Redesigning a minibinder against a DUF1353 protein

The target is a DUF1353 domain-containing protein from Alphaproteobacteria.

Target sequence: MERFPDELVLRKLNGSEWEVQARFRYWSARLLWWIEVPAGFTTDLASIPWFGRWYVSVDGDHTKAAVVHDYLYTRASAATFPSLTRREADRVFREALRLRGVGPIKTWIMYAAVRIGGGRMYRDE

Starting binder sequence: MSKEEILMEIIKKIKNLPSDIYARLSNAMQASAGVDDPDVDFAIQLDYLKGADPELYQLLKELF

The two are predicted to dock like this:
Amino acid sequence: MERFPDELVLRKLNGSEWEVQARFRYWSARLLWWIEVPAGFTTDLASIPWFGRWYVSVDGDHTKAAVVHDYLYTRASAATFPSLTRREADRVFREALRLRGVGPIKTWIMYAAVRIGGGRMYRDE
Amino acid sequence: MSKEEILMEIIKKIKNLPSDIYARLSNAMQASAGVDDPDVDFAIQLDYLKGADPELYQLLKELF
Repeated sequence: MERFPDELVLRKLNGSEWEVQARFRYWSARLLWWIEVPAGFTTDLASIPWFGRWYVSVDGDHTKAAVVHDYLYTRASAATFPSLTRREADRVFREALRLRGVGPIKTWIMYAAVRIGGGRMYRDE
Repeated sequence: MSKEEILMEIIKKIKNLPSDIYARLSNAMQASAGVDDPDVDFAIQLDYLKGADPELYQLLKELF
């Protein structure tokens, strides 16, 4: 079963924002459900740590997981996942990174960054 | 040190790790990812690092 069956197509917006151009799905084994990121979803890719550019790039390996993670942080995703905690969303991010082939240490660094980056508001709550 | 500063120091040290220590750290991090709420025990799972790289062990422990 293909866990990322769709291609991720992003259009650069003004500033640091990107827009998802077509529906983009991820099957999460942790949630036993599809996460569907709608076309038109905008994100600044905050889940990709900018300070680690030499270590972490914004190419295709990390970006699919980051888009999923950014979506789970929004109120819109609560329609499908009303009880999802920030901790579980972060664990889904870790799962997705590993599925994309990101190595264990890079995965841990990106996971640690989202855990300690607590100034980002989870679902406006 | 802020948690962001601690994480940056960890990244710097990881860049320079001997390959055998890197591999052991990689295996420990992979093993911890499969358990429900393993973050509480993360530093304990890395006890071997106390001898191999005590500065890195301390940074990892202080982050969480």

Every structure and binding effect described here is computed, not measured.

Mutant 1. Q: In the starting binder, Lys15 (helix 1) rests on the target's Trp54, Ser26 (helix 2) on its Ile105, and Leu63 (helix 4) on its Trp108 and Ile116. Is Lys15Val/Ser26Tyr/Leu63Val a predicted gain, loss or wash? A: A large loss, so the starting binder remains the working design. No reliable complex emerges. Tyrosine may crowd the target's Ile105, or the shorter valines may leave gaps.

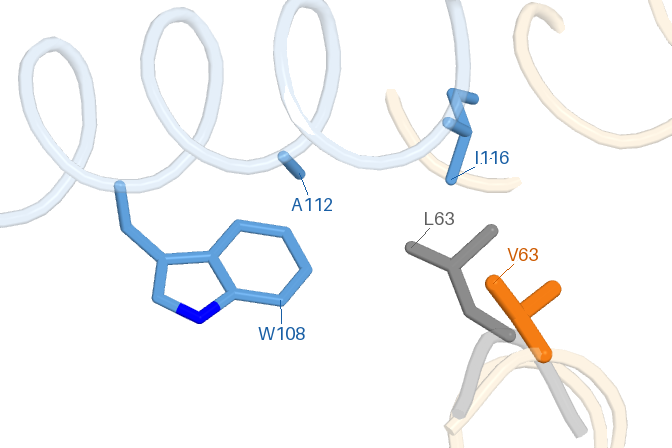
Leu63Val, with the mutant laid onto the earlier pose, near the target's Trp108, Ala112 and Ile116 (old side chain gray, new orange, target residues blue). Here and below, any dashes link polar atoms that lie close in one sampled model; only those that persist from model to model count as bonds in the text.

Mutant 2. Q: The binder's Gln30, in helix 2, lies against the target's Pro104. Does Gln30Glu disrupt the predicted association? A: No, it promotes it, and this becomes the working design. Glu30 keeps that contact and forms a salt bridge with the target's Arg98, whose Arg94 also gains hydrogen bonds to the binder's Ser32 and Met29 backbone. Adding negative charge beside arginines, with almost no change in shape, probably explains the gain.

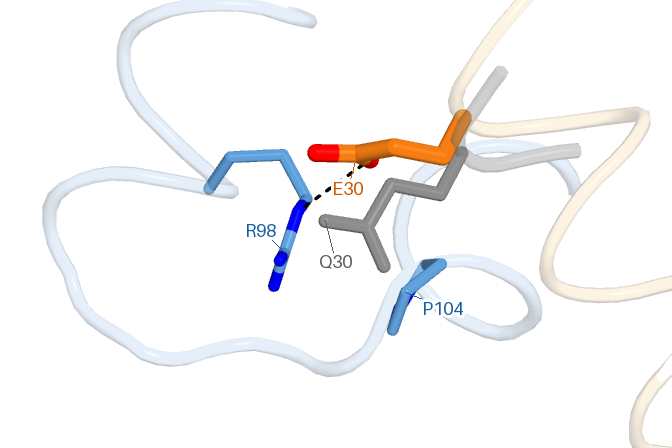
Gln30Glu with the target's Arg98 and Pro104.

Mutant 3. Q: Ala43, in the binder's helix 3, has no lasting contact with the target. Is Ala43Tyr predicted to be the better binder? A: No, it is comparable, and alanine stays. The ring finds no partner either. The hydrogen bonds to the target's Arg94 disappear without evident cost, suggesting that they matter little.

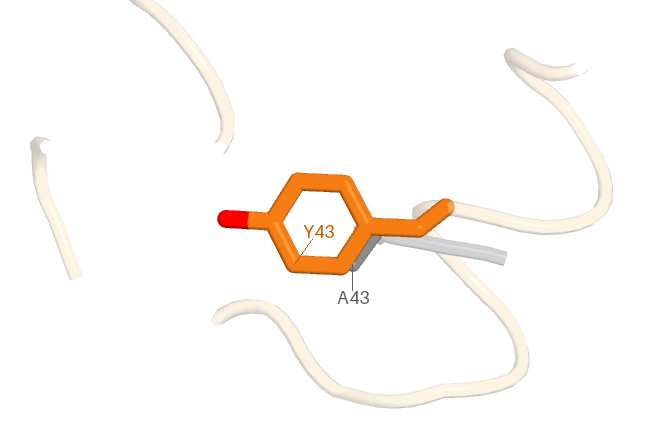
Ala43Tyr, with the old binder laid onto the new pose and no target residue near enough to draw.

Mutant 4. Q: The binder's Leu25 (helix 2) touches the target's Ile105, Glu30 pairs with its Arg98, and Leu60 (helix 4) meets its Trp108. Is predicted binding gained or reduced with Leu25Phe/Glu30Ala/Leu60Tyr? A: Reduced, and the mutant is dropped. Both new rings keep the old contacts, and Tyr60 adds a hydrogen bond to the target's Trp108. Ala30 cannot form the salt bridge, a likely cost, although the rings may contribute.

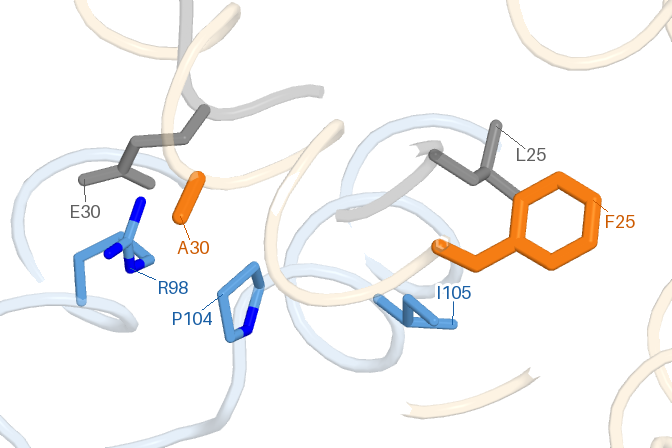
Glu30Ala and Leu25Phe with the target's Arg98, Pro104 and Ile105.

Mutant 5. Q: The binder's Lys15 now lies on the target's Tyr55, Ala33 (helix 2) touches its Arg94, and Asp39 (helix 3) pairs with its Arg87. What is the prediction for Lys15Arg/Ala33Ser/Asp39Glu: gain, loss or wash? A: A wash, so nothing is carried forward. Arg15 spans the target's Trp54 and Tyr55, Ser33 only grazes its Arg30 and Arg94, and Glu39 loses the salt bridge. Extra packing may offset the lost pairing.

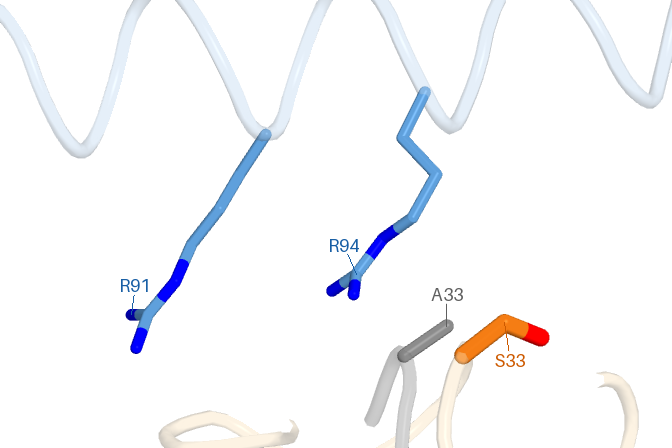
Ala33Ser with the target's Arg91 and Arg94.

Mutant 6. Q: Asp37, in the loop after the binder's helix 2, has no stable partner. Leu60 and Leu63 both meet the target's Trp108, and Leu63 also its Ile116. Does Asp37Glu/Leu60Phe/Leu63Ile disrupt the modelled association? A: No, it promotes it, and all three enter the working design. Glu37 forms a salt bridge with the target's Arg91, Phe60 stays on its Trp108, and Ile63 keeps only its Ile116. Glutamate's extra carbon plausibly brings the charge within reach, but the helix 4 substitutions could share the credit.

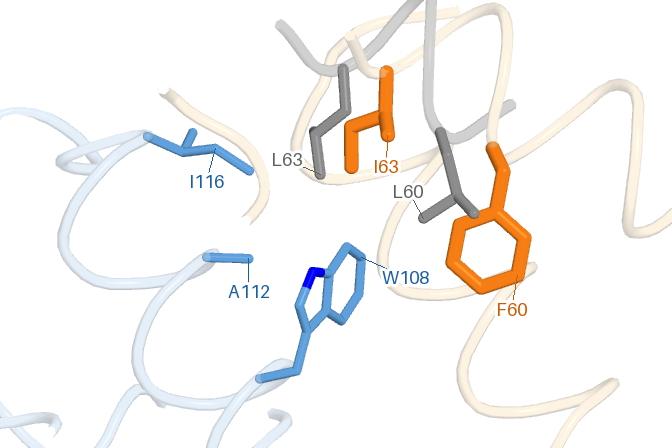
Leu63Ile and Leu60Phe with the target's Trp108, Ala112 and Ile116.

Mutant 7. Q: In the binder's helix 1, Ile11 sits among the target's Phe51, Tyr55 and Ile109, and Lys15 covers its Trp54 and Tyr55. Loop residue Glu37 pairs with its Arg91. Is Ile11Met/Lys15Val/Glu37Gln predicted to bind better? A: No, worse, and it is set aside. Met11 keeps the same neighbors, but Val15 and Gln37 lose theirs, while the binder's Asp36 takes over the salt bridge. Valine is probably too short for the aromatic rings, and glutamine lacks the charge.

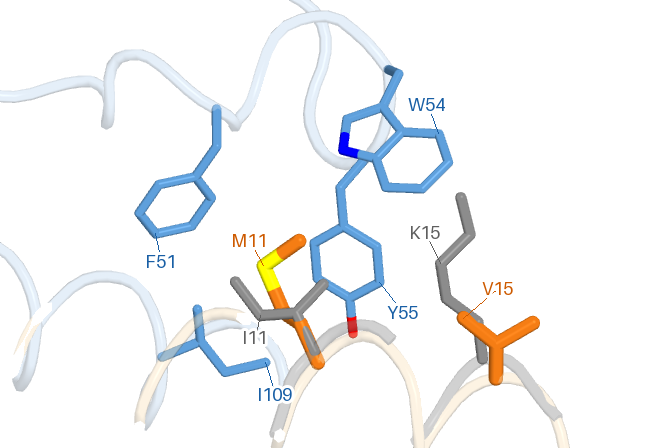
Ile11Met and Lys15Val with the target's Phe51, Trp54, Tyr55 and Ile109.

Mutant 8. Q: Glu62, in the binder's helix 4, does not engage the target. Is computed binding gained or reduced with Glu62Asp? A: Neither, and glutamate stays. Asp62 also lacks a partner, so shortening the side chain while keeping its charge presumably matters little.

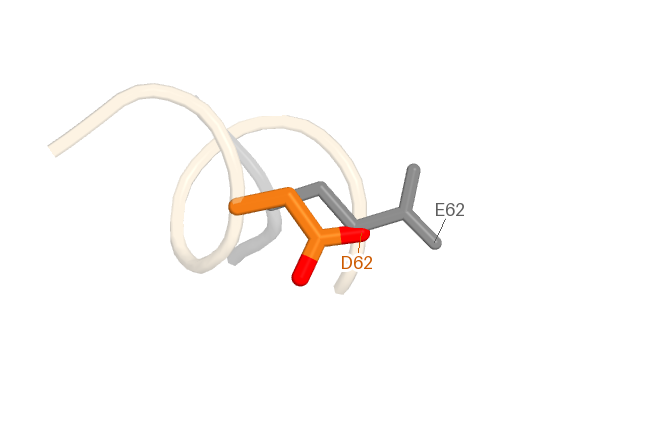
Glu62Asp, with no target residue in drawing range.

Mutant 9. Q: The binder's Ile11 contacts the target's Phe51, Tyr55 and Ile109, Tyr22 (helix 2) its Ile105, and Glu30 its Arg98 and Pro104. Is Ile11Phe/Tyr22Val/Glu30Asp a predicted gain, loss or wash? A: A large loss, and the mutant is discarded. All those contacts survive, even the salt bridge, so they do not explain the result. The altered side-chain sizes may fit the same neighbors less well.

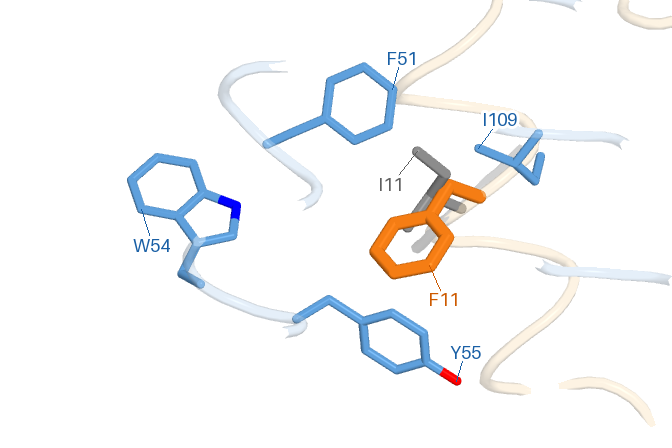
Ile11Phe with the target's Phe51, Trp54, Tyr55 and Ile109.

Mutant 10. Q: Tyr57, in the binder's helix 4, makes no consistent target contact. Does Tyr57Ser disrupt the predicted association? A: No, it is essentially unaffected, and tyrosine stays. Ser57 is also clear of the target, and the ring appears dispensable in this design.

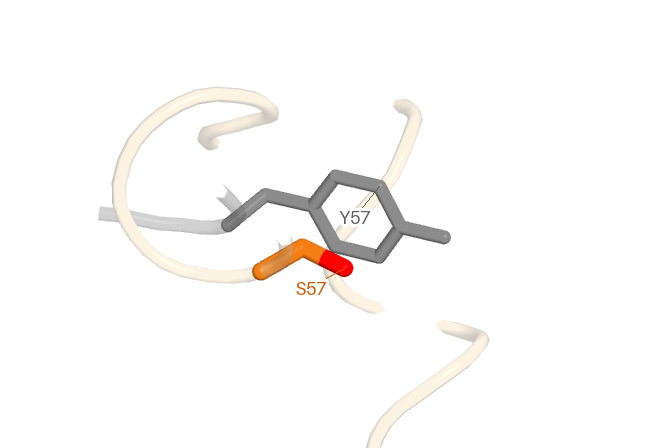
Tyr57Ser, with no target residue close enough to show.

Mutant 11. Q: The binder's Ile10 (helix 1) leans on the target's Trp108 and Ser26 on its Ile105, while Gln45 (helix 3) has no partner. Is Ile10Leu/Ser26Ala/Gln45Lys predicted to be the better binder? A: Yes, and it becomes the working design. Leu10 shifts to the target's Ile109, joined by the binder's Leu7 and Ile14. The target's Trp108 gains a hydrogen bond to the binder's Met29 backbone but loses its contact with Phe60. Ala26 stays on the target's Ile105, and Lys45 remains free. Closer nonpolar packing and the helix-forming tendencies of leucine and alanine may help, though no substitution is tested alone.

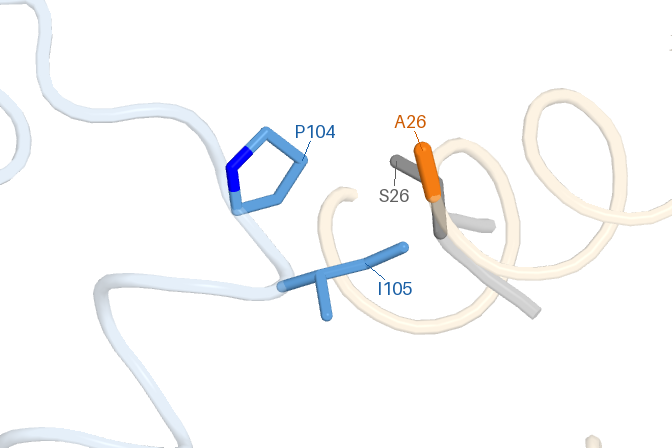
Ser26Ala with the target's Pro104 and Ile105.

Mutant 12. Q: The binder's Tyr22 touches the target's Ile105 and Glu30 pairs with its Arg98. Loop residue Asp36 forms salt bridges with the target's Arg30 and Arg91, plus a backbone hydrogen bond to the latter. Is predicted binding gained or reduced with Tyr22Phe/Glu30Asp/Asp36Leu? A: Sharply reduced, and none is kept. The binder has no dependable placement. Leucine cannot replace an acid between arginines, making it a natural suspect, but Glu30Asp also appeared in mutant 9's large loss.

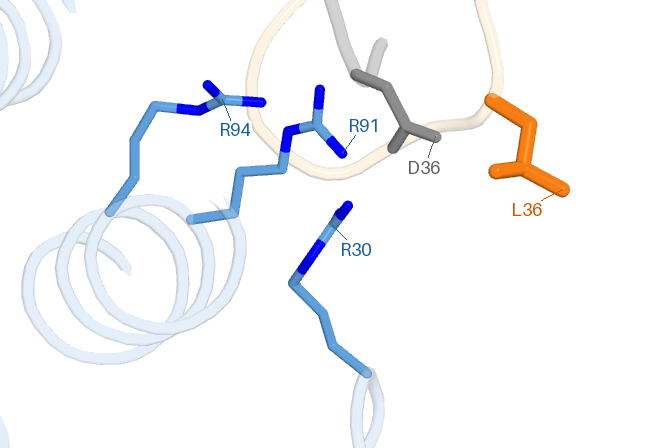
Asp36Leu, with the mutant laid onto the earlier pose, near the target's Arg30, Arg91 and Arg94.

Mutant 13. Q: The binder's Gly34, in the loop after helix 2, has no regular target contact, nor do Ala43 and Tyr57. Is Gly34Asp/Ala43Tyr/Tyr57Ser a predicted gain, loss or wash? A: A loss, so the working design stands. The new residues also miss the target, and the binder's Met29 loses its hydrogen bond to the target's Trp108. Ala43Tyr and Tyr57Ser were each neutral in earlier designs, which casts suspicion on Gly34Asp.

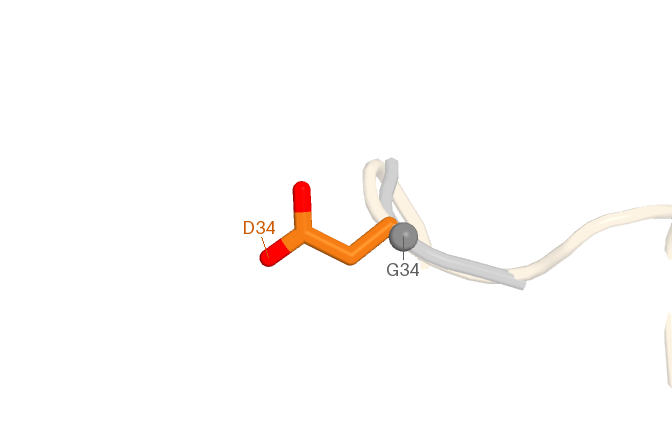
Gly34Asp, with no target residue near enough to draw.

Mutant 14. Q: The binder's Val40 and Ala43 (helix 3) and Pro54 (helix 4) all lack stable target contacts. Does Val40Ile/Ala43Tyr/Pro54Glu disrupt the computed association? A: Yes, and the mutant is dropped. None of the replacements engages the target, so direct contacts offer no explanation. A change in the binder's own helix packing is possible.

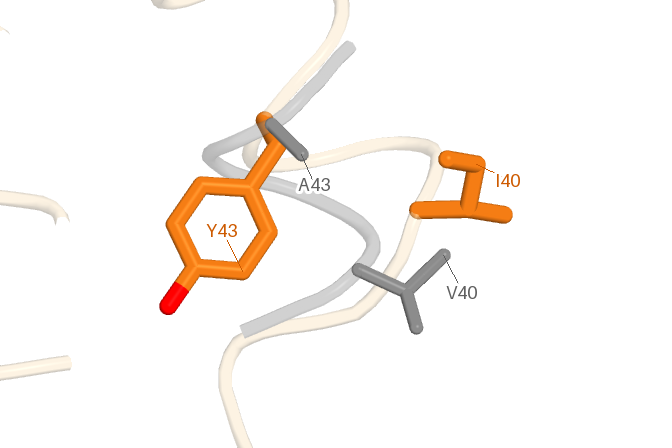
Val40Ile and Ala43Tyr, with no target residue in drawing range.

Mutant 15. Q: Leu46, in the binder's helix 3, has no lasting target contact. Is Leu46Thr predicted to bind better? A: No, far worse, and leucine stays. Thr46 does not meet the target either, yet the binder's Leu7, Leu10 and Ile14 all lose the target's Ile109. Leucine probably supports the core that positions helix 1, a job for which threonine is small and polar.

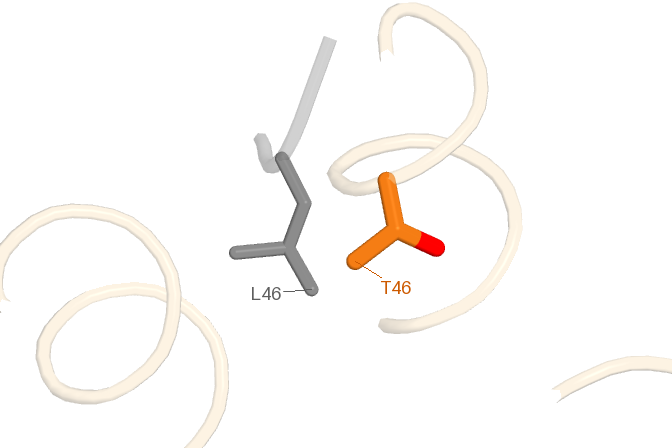
Leu46Thr, with no target residue close enough to show.

Mutant 16. Q: The binder's Gly34 has no target partner but lies just before the acidic Asp36 and Glu37. Is modelled binding gained or reduced with Gly34Asp alone? A: Greatly reduced, and glycine stays. Asp34 finds no partner, and helix 1 loses the same contacts with the target's Ile109 as in mutant 15. Glycine may permit a backbone turn that aspartate strains, which would also fit mutant 13's milder loss.

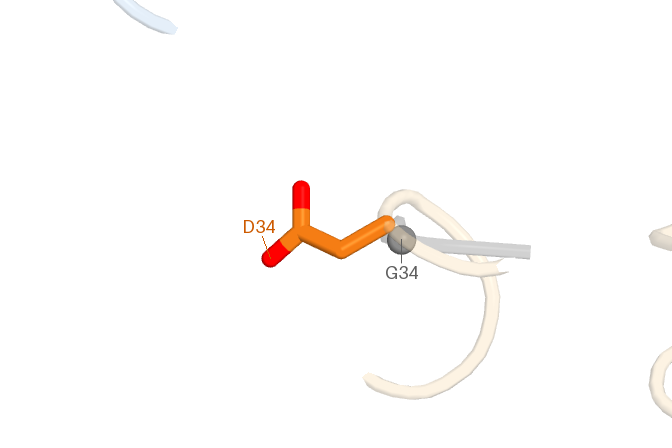
Gly34Asp on its own, with no target residue near enough to draw.

Mutant 17. Q: The binder's Ala26 touches the target's Ile105, Ala33 brushes its Arg94 and Trp108, and Glu37 now pairs with its Arg87 and Arg91. Is Ala26Trp/Ala33Trp/Glu37Trp a predicted gain, loss or wash? A: A large loss, and none is kept. Trp26 spreads over the target's Gly103, Pro104 and Ile105, Trp33 meets its Arg94 and Arg98, and Trp37 its Tyr111, Ala112 and Arg115. But position 37's salt bridges vanish, as does the one between the binder's Asp36 and the target's Arg30. The added bulk likely displaces the loop and cannot make up for the lost charge pairing.

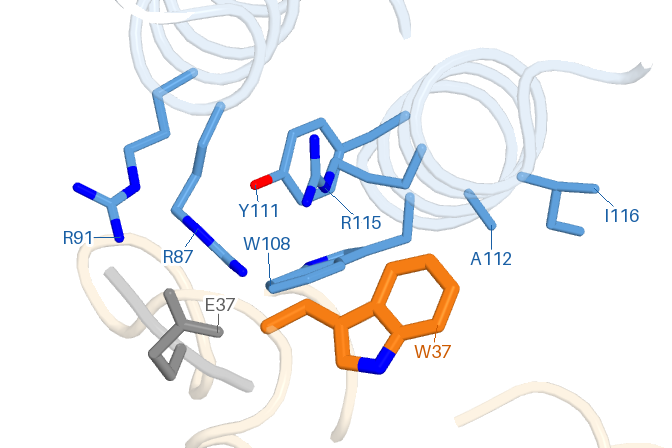
Glu37Trp with the target's Arg87, Arg91, Trp108, Tyr111, Ala112, Arg115 and Ile116.

Mutant 18. Q: Leu25, in the binder's helix 2, sits against the target's Ile105. Does Leu25Gln disrupt the predicted association? A: Yes, severely, and leucine stays. The complex can no longer be modelled with confidence. A polar amide probably suits neither this nonpolar contact nor the binder's nearby core.

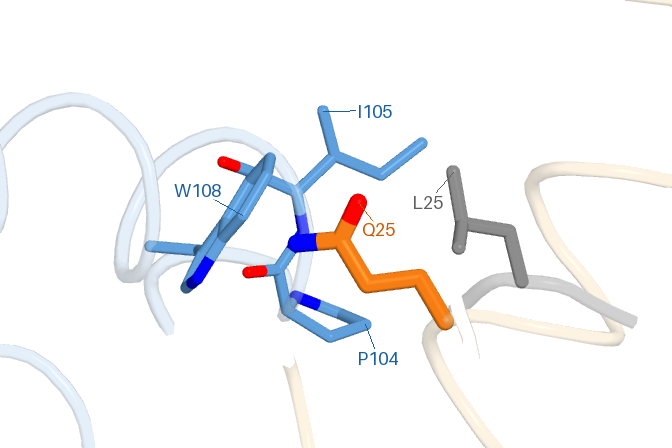
Leu25Gln with the target's Pro104, Ile105 and Trp108.

The best design overall is mutant 11, which carries Ile10Leu/Ser26Ala/Gln30Glu/Asp37Glu/Gln45Lys/Leu60Phe/Leu63Ile. It is predicted to bind far better than the starting binder, with a confidently modelled interface.

Final binder sequence: MSKEEILMELIKKIKNLPSDIYARLANAMEASAGVDEPDVDFAIKLDYLKGADPELYQLFKEIF

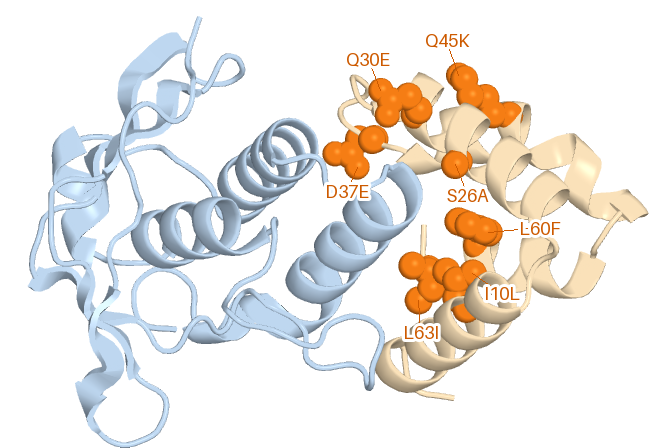
The final complex, with the target pale blue, the binder pale orange and side chains that differ from the start as orange spheres.

The predictions favor a binder that covers the target's nonpolar surface and places acids beside its arginines. The binder's Leu7, Leu10, Ile11 and Ile14 gather around the target's Ile109, with Leu7 and Ile11 also meeting its Phe51. The binder's Tyr22, Leu25, Ala26 and Met29 cover the target's Ile105, while Met29, Val35, Pro38, Phe42 and Phe64 surround its Trp108. Nonpolar or aromatic side chains suit these positions, with a small one apparently best at 26. A long side chain at binder position 15 reaches the target's Trp54.

For charge pairing, the predictions favor binder Glu30 against the target's Arg98, Asp36 against its Arg30 and Arg91, and Glu37 against its Arg87 and Arg91. Only Gln30Glu is shown to help on its own.

They disfavor glutamine at binder position 25, threonine at 46 and aspartate at 34, even though the last two positions do not engage the target. Less certainly, since these substitutions come in groups, they argue against removing the interface acids, shortening Glu30, or putting large rings at position 26 to gain more contact.